# Substitutions in a minibinder against a Gfo/Idh/MocA-like oxidoreductase

The target was a Gfo/Idh/MocA-like oxidoreductase N-terminal domain-containing protein from Bacteria candidate phyla.

Target sequence: MTLYRAAVIGCGRIGSTIDDEQVNKPQFRYPWAHAPAYIEAKGVELVAGADLATDRLRDFKQRWSVNALYTDYQQMLAQEQLDIVSITTRPKERAEIVIATAESGGVKAIYATKPMCVSLAEADAMIEACRQHGVILAIACHKNWSP

Starting binder sequence: HLIKFVIKFIIFAIFLKEDPKLSDEEFEKIMKELKEMAKKFSDDSEDSKEDYKFMLKQMEENFEDQFKKKKQ

Predicted structure:
């Protein structure tokens, strides 16, 4: 069984901290953020995180015991051998980051949050970059509550 | 919940793509399991239905280039 290396770009609410906002939410039953979901999943290890804000990176390190932290996601892509990359940044930046991640080589899958992008042209570009580089592009909605 | 299952979906998809020597039986079993998972969670939420449909389409396109023996 191969242990895949995962990273999160965007260490804010959806990437890391949103589960704190739910009163009495069991930590281990319904991870709503990407980082704890990688921690819970089998076959994958969360190894790195990227965010422009250093306070978010410091919090990310403390929460998830991740030591490979970057303010420049492209540096993370160049220095880490990543298989799966979650992109939870704001929609304005998302297409650029998805395309750069797909073009970095070696990444096998990208997990992007909705909305996918701000235009149909950006959506087409993201899909084509992933197709050209053999990258699986996964997109999912988030829900705040689940029984 | 949804994120946990999407990550599991991704891991299976990567595994299928990287092991081109899977037997026909192993391949069909894994594809059946992935389709059943996608159907189960698309029934949970209308928001999830298009996400799972898109992921399955992505996987089929990726495997088409590497596996000419996919189900037809």
């Amino acid at each position: 069984m191969t242990l895949y290396r995962a990273a999160v770009i965007g260490c804010g609410r959806i990437g890391s901290t949103i589960d704190d906002e739910q009163v009495n939410k069991p930590q281990f039953r319904y991870p709503w953020a990407h980082a704890p979901a990688y921690i819970e999943a089998k076959g994958v290890e969360l190894v790195a995180g990227a965010d422009l804000a250093t306070d978010r990176l410091r919090d990310f390190k403390q929460r998830w015991s991740v030591n490979a932290l970057y303010t420049d996601y492209q540096q993370m892509l160049a220095q880490e051998q990543l298989d799966i990359v979650s992109i939870t940044t704001r929609p304005k930046e998302r297409a650029e980051i998805v395309i750069a991640t797909a073009e970095s080589g070696g990444v096998k899958a990208i997990y992007a949050t909705k909305p996918m992008c701000v235009s149909l042209a950006e959506a087409d570009a993201m899909i084509e970059a992933c197709r050209q580089h053999g990258v699986i592009l996964a997109i999912a909605c988030h829900k705040n509550w689940s029984p | 919940h949804l994120i946990k299952f999407v990550i599991k979906f991704i891991i299976f998809a990567i595994f299928l793509k990287e092991d081109p020597k899977l037997s026909d039986e192993e391949f069909e079993k894994i594809m059946k399991e992935l389709k059943e998972m996608a159907k189960k969670f698309s029934d949970d939420s209308e928001d999830s239905k298009e996400d799972y449909k898109f992921m399955l389409k992505q996987m089929e396109e990726n495997f088409e280039d590497q596996f000419k023996k996919k189900k037809q």

All structures and changes in binding described here were computed, and none was verified by experiment.

1. The first step made the substitution H1S in the starting binder, whose N-terminal histidine only grazed target Y30, P31 and W32. The change was predicted to stabilize the complex, and this variant became the working design. The serine lay against target R29 and P31 and hydrogen-bonded to the P31 backbone, while its main chain bonded to that of target F28. A small residue probably let the terminus approach this loop closely enough to pair with its backbone.

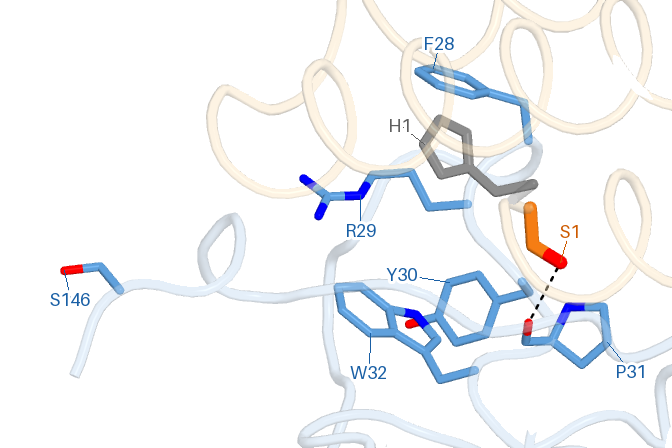
H1S beside target F28, R29, Y30, P31 and W32, with the old side chain gray, the new one orange and target residues blue. The close-ups each come from a single predicted structure, whose polar contacts are dashed; the text follows the consensus of the predictions, so the two can differ.

2. In I3P/D65A, the isoleucine of binder helix 1 had touched target A33, H34, A37 and Y111, whereas the aspartate of helix 3 had no lasting target contact. The pair was predicted to stabilize the complex and was carried forward. P3 sat against target W32, H34 and Y111, and A65 stayed off the interface. Proline suits the first turn of a helix and stacks well on aromatic rings, which may explain the gain, although neither substitution was tested alone.

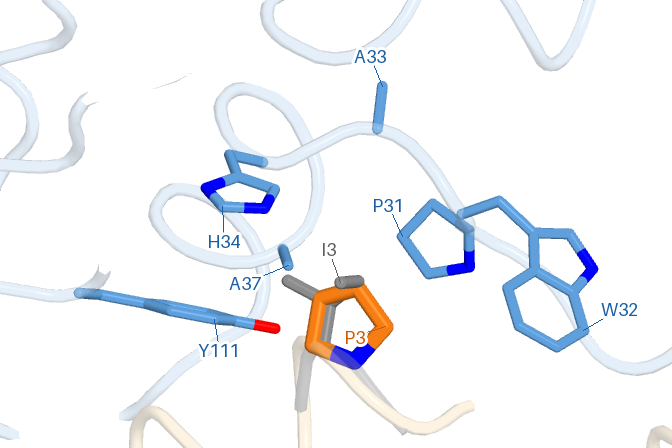
I3P among target W32, A33, H34, A37 and Y111.

3. D44M/D47E replaced an aspartate in binder helix 2 that rested on target W32 and another in helix 3 that brushed target K114 and H142. The complex was predicted to be destabilized, so the working design was retained. M44 found no steady partner, and E47 only just reached target W32. Loss of the contact at position 44 may have contributed.

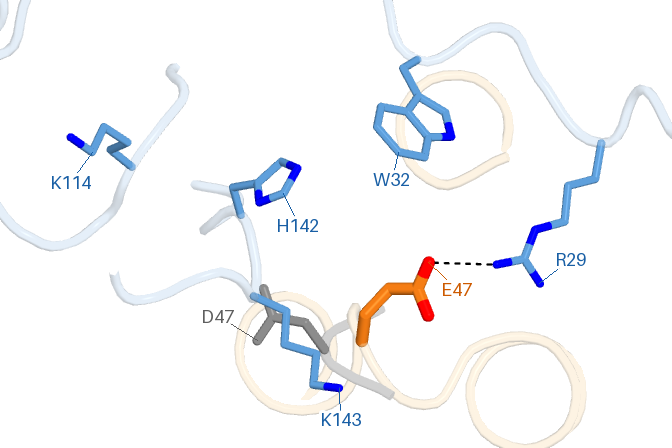
D47E with target R29, W32, K114 and H142.

4. D44M/Q66A again replaced the binder aspartate next to target W32, together with a helix 3 glutamine outside the interface. Predicted stability fell, and the pair was set aside. M44 skimmed target R29, and binder P3 lost target Y111, although binder F54 and M55 gained target C141 and I139, respectively. As the substitution shared with step 3, D44M was the likelier cause, though it was never isolated.

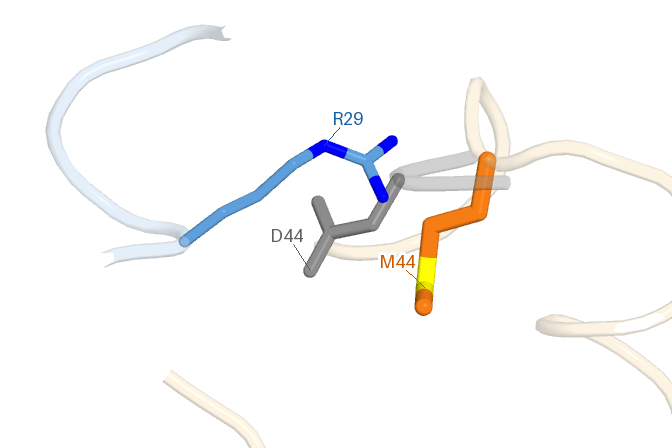
D44M near target R29, with the old binder laid onto the new pose.

5. The next step combined K4M/V6L/F41V. Binder K4 had touched target P31 and A37 and formed a salt bridge with E40, while binder V6 and F41 had met target Y111 and R29, respectively. The combination was predicted to destabilize the complex and was dropped. M4 spread over target P31, A37, E40 and A41, L6 kept the tyrosine contact, and V41 lost touch with the target. Leaving target E40 without its polar partner was one plausible cost, and shortening residue 41 another.

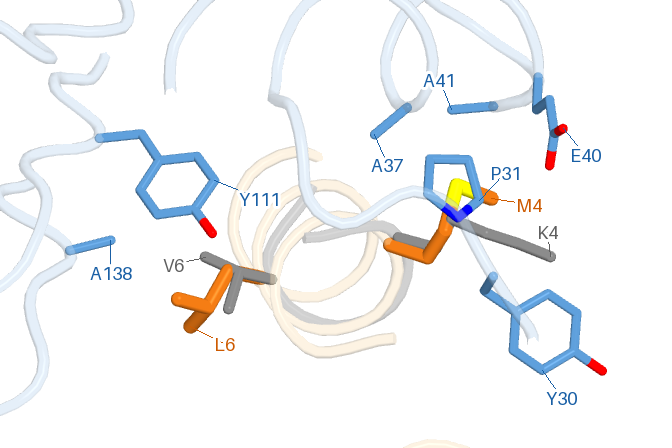
K4M and V6L with target P31, A37, E40, A41 and Y111.

6. P3W/F41D exchanged the binder proline lying against target W32, H34 and Y111, and the phenylalanine beside target R29. The modelled complex was destabilized, and neither change was kept. W3 contacted only target A37, D41 hardly reached R29, and binder K4 lost target P31. The indole may have been too large for the aromatic niche that held proline, although F41D could also have contributed.

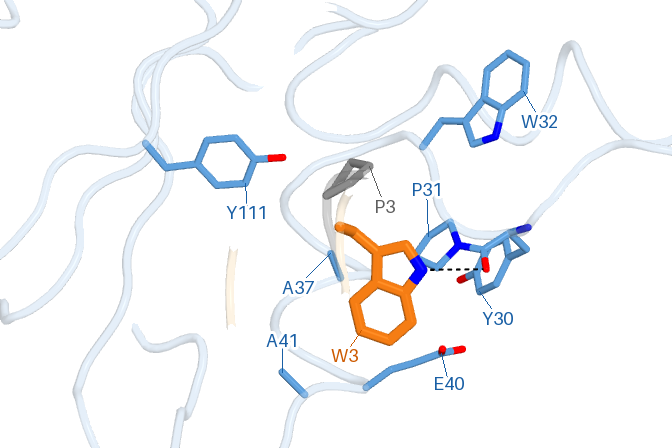
P3W with target P31, W32, A37 and Y111.

7. E18D shortened a helix 1 glutamate that lay along target K108 and formed a salt bridge with it. Predicted stability was essentially unchanged, and the working design kept E18. The aspartate preserved the salt bridge without the accompanying packing, which suggested that charge mattered more here than side-chain length.

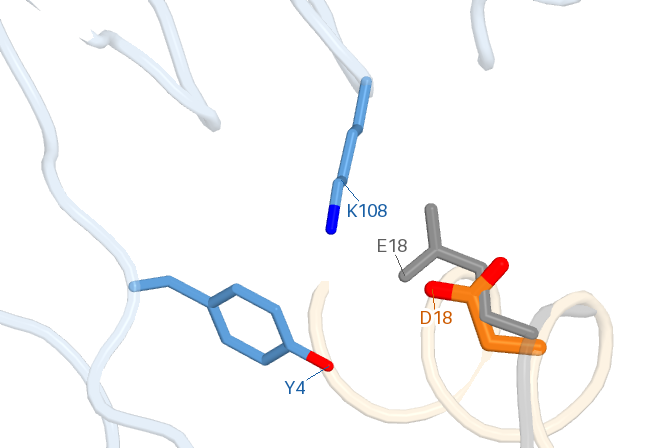
E18D beside target Y4 and K108.

8. S1F/S42W altered two binder serines. S1 had contacted target R29, Y30 and P31 and hydrogen-bonded to the P31 backbone, whereas S42 had no regular partner on the target. The substitutions were predicted to destabilize the complex and were discarded. The binder shifted its pose, F1 merely grazed target W32, and W42 made no lasting contact. This fitted the idea that the target loop accommodates a small terminal residue better than a ring.

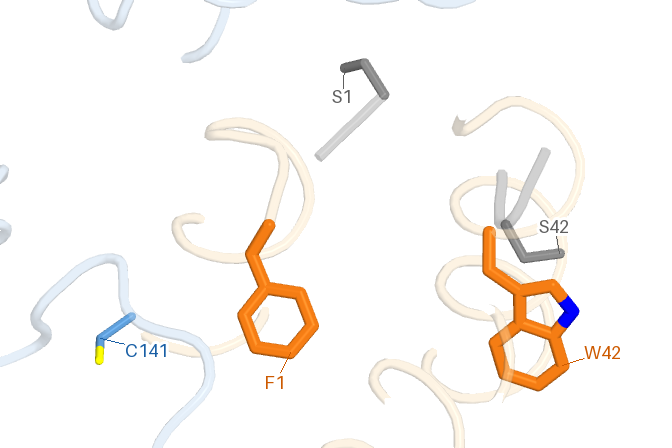
S1F and S42W with target C141, the old binder laid onto the new pose.

9. I10L/E18D changed the helix 1 isoleucine seated on target I84, Y111 and A138, along with the glutamate paired with target K108. The predicted effect was neutral, and the working design stood. L10 traded target I84 for A109, and D18 again held the salt bridge. Since E18D alone had also been neutral, leucine appeared tolerable on this hydrophobic strand surface, at least in this background.

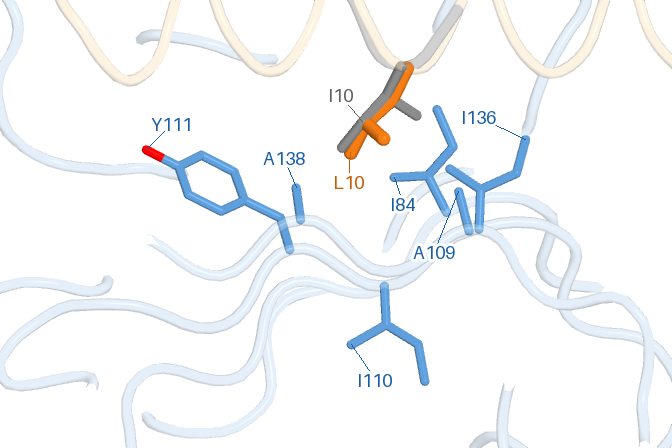
I10L against target I84, A109, Y111 and A138.

10. I10Q replaced the same binder isoleucine, which contacted target I84, Y111 and A138. This single substitution was predicted to destabilize the complex and was not adopted. Glutamine touched target A109 and hydrogen-bonded to the backbone of I110, but gave up the isoleucine's contacts. The new bond probably could not repay the lost hydrophobic packing and the cost of removing an amide from water.

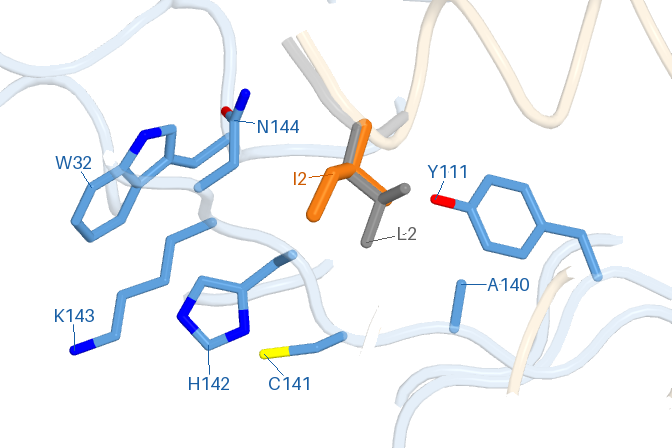
I10Q with target I84, A109, I110, Y111 and A138.

11. L2I/I11L swapped isomers in binder helix 1, where L2 had touched target A140 and I11 had touched target Y4 and V44.

Correction of order is needed here, so the document is given in full below.

# Substitutions in a minibinder against a Gfo/Idh/MocA-like oxidoreductase

The text above stands through step 9, except that L2I/I11L was step 10 and I10Q was step 11. The preceding close-up shows L2I with target A140, C141, H142, K143 and N144. L2I/I11L was predicted to destabilize the complex and was not kept. The pose shifted, I2 moved onto target C141 through N144, and binder P3 lost target H34, while L11 kept its partners. Altered branching may have changed how the helix was seated.

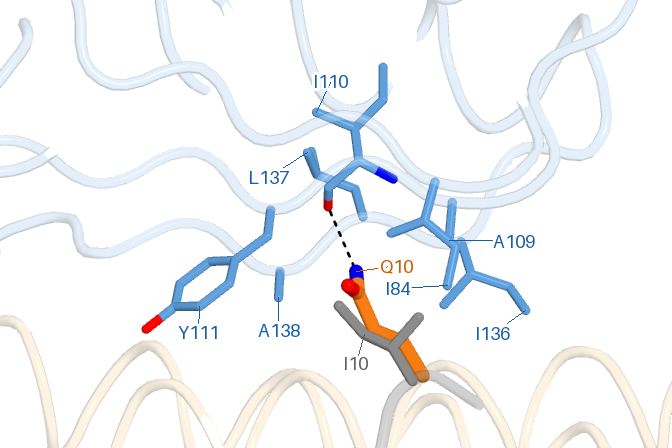
I10Q with target I84, A109, I110, Y111 and A138.

12. D47E/S48D/F54W changed binder helix 3, where D47 had brushed target K114 and H142, S48 had brushed target W32, and F54 had no steady contact. Together they were predicted to stabilize the complex and entered the working design. E47 formed a salt bridge with target R29, D48 approached target K114, and W54 covered target I139, A140 and C141. Acids near basic residues and a broader aromatic surface plausibly extended the interface, but their shares could not be separated.

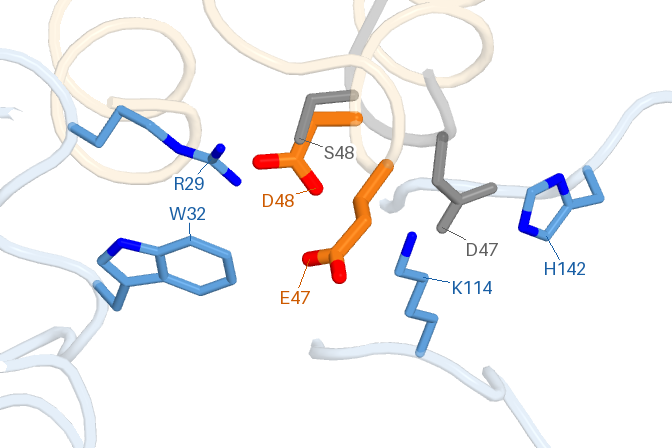
D47E and S48D with target R29, W32, K114 and H142.

13. Before F41Y/D48N, binder F41 and D48 had made glancing contact with target F28 and K114, respectively. The complex was predicted to be about as stable as before, and the pair was not carried forward. Y41 rested on target F28, while N48 had no steady partner. Either both changes mattered little or their effects cancelled.

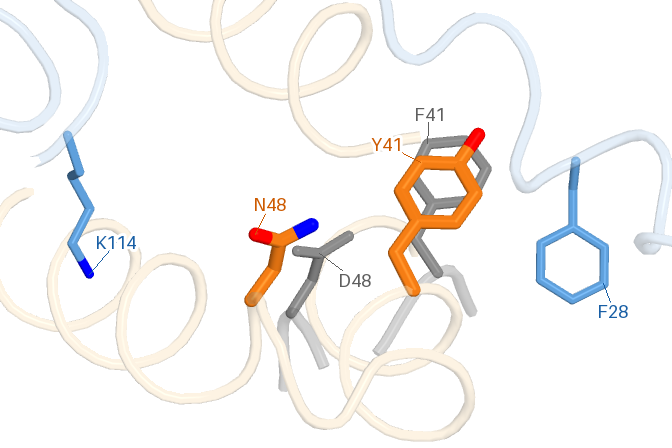
F41Y and D48N with target F28 and K114.

14. K4Q/F15K replaced the binder lysine that touched target P31 and A37 and paired with E40, and a helix 1 phenylalanine without lasting target contact. The calculation indicated a stabilized complex, and both joined the working design. Q4 kept target P31 and hydrogen-bonded to E40, while K15 grazed target Y4. Unlike methionine in step 5, glutamine preserved a polar partner for the carboxylate, although the gain could equally have come from F15K.

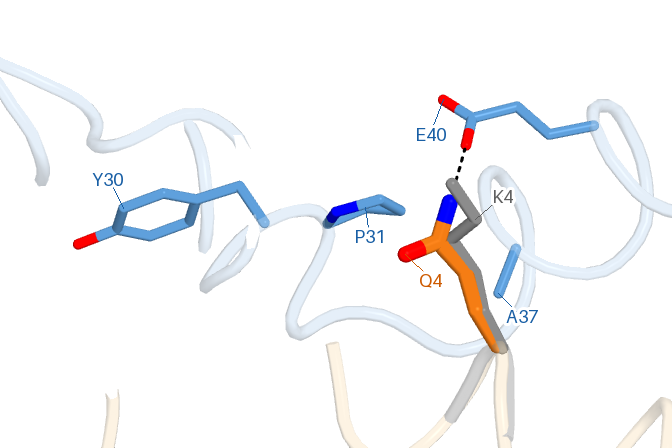
K4Q with target Y30, P31, A37 and E40.

15. I10L/K53N/F63M combined a change at the binder isoleucine on target I84, Y111 and A138 with two at helix 3 positions outside the interface. It was predicted to destabilize the complex greatly and was rejected. L10 made the same contacts as in the neutral step 9, so the contacts did not explain the loss. The helix 3 changes or the altered background may have been responsible.

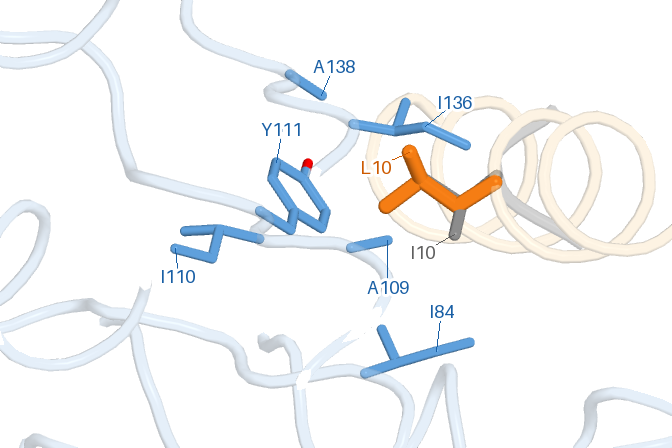
I10L among target I84, A109, Y111 and A138.

16. In I10M/F41M/D48F, binder I10 had lain on target I84, Y111 and A138, and binder F41 on target F28, while binder D48 now formed a salt bridge with target K114. A destabilized complex was predicted, leaving the working design in place. M10 kept the old contacts and added target A109, M41 disengaged, and F48 turned to target W32. The lost aromatic contact and salt bridge were possible causes, as was methionine's greater flexibility.

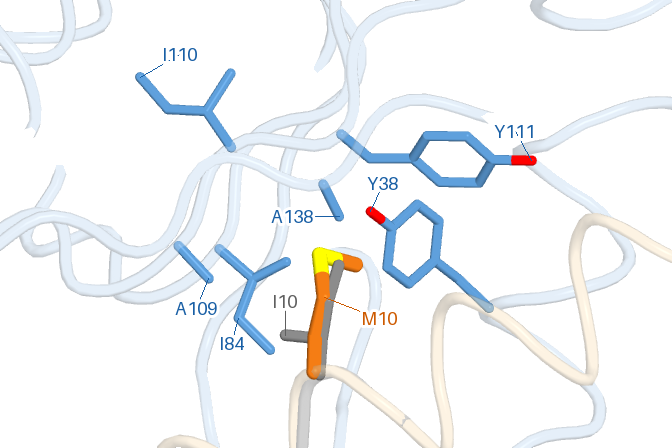
I10M with target I84, A109, Y111 and A138.

17. Q58N/N62T altered two helix 3 residues that had no persistent contact with the target. The pair was predicted to destabilize the complex and was dropped. Neither new residue engaged the target, so contacts offered no explanation. Asparagine and threonine are both modest helix formers, making an effect on the binder's fold conceivable.

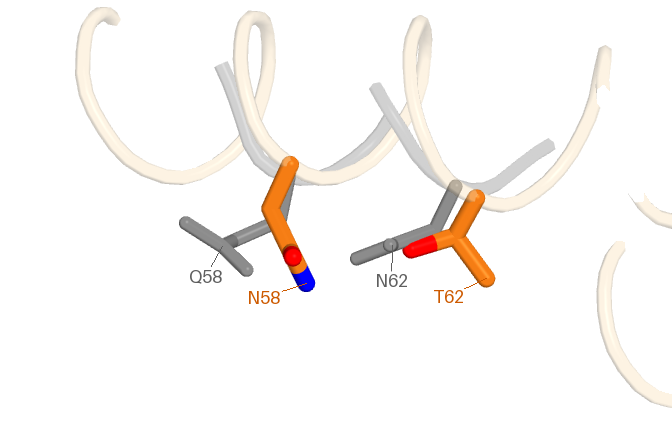
Q58N and N62T, with no target residue close enough to be drawn.

18. I7M/E18D/D48T replaced the binder isoleucine against target A37, Y38 and Y111, and the acids paired with target K108 and K114. The set was predicted to destabilize the complex and was not kept. M7 added target H34, D18 held its salt bridge, T48 left target K114 for W32, and binder P3 lost target Y111. Because E18D had been neutral, crowding by M7 or the lost charge at position 48 seemed likelier causes.

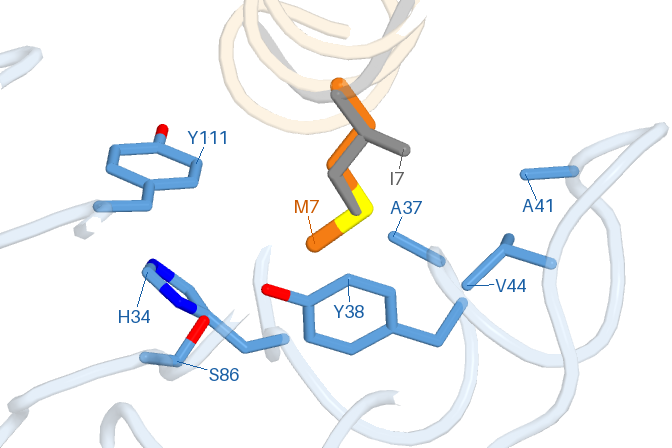
I7M with target H34, A37, Y38 and Y111.

The best design overall was that of step 14. It carried H1S/I3P/K4Q/F15K/D47E/S48D/F54W/D65A and was predicted to form a far more stable complex than the starting binder, with a confidently modelled interface.

Final binder sequence: SLPQFVIKFIIFAIKLKEDPKLSDEEFEKIMKELKEMAKKFSDDSEEDKEDYKWMLKQMEENFEAQFKKKKQ

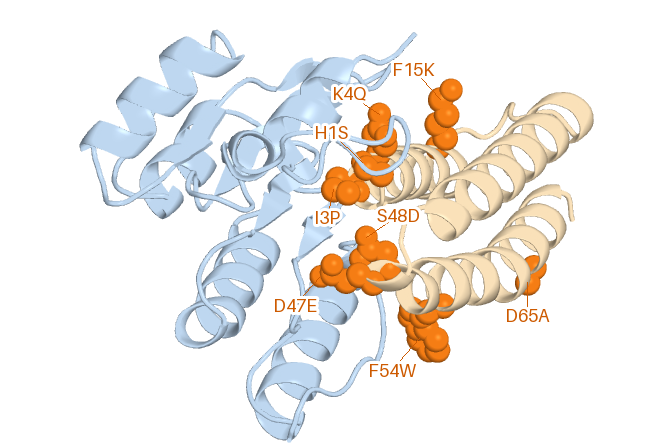
The final complex, with the target pale blue, the binder pale orange and side chains that differ from the start as orange spheres.

The predictions favored a binder whose helix 1 laid a hydrophobic face of V6, I7, I10, I11, A13 and I14 across target Y4, A37, Y38, V44, I84, A109, Y111, I136 and A138. At the N-terminus they favored a small residue 1 able to bond with the target loop backbone, proline at 3 against target W32, H34 and Y111, and a hydrogen-bond donor at 4 for target E40. Either acid served at position 18 opposite target K108. In helices 2 and 3, the favored designs had an aromatic residue 41 and aspartate 44 by target F28, acids at 48 and 51 near target K114, and tryptophan at 54 by target C141 and H142. Most of these preferences rested on combined substitutions or unvaried positions, and asparagine was tolerated at 48 alongside F41Y.

The predictions argued most directly against a polar residue such as glutamine at binder position 10. They also disfavored variants with bulky rings at 1 or 3, methionine at 44, or reshaped aliphatic residues at 2, 6, 7 or 11, and suggested caution with helix 3 substitutions even where they did not touch the target.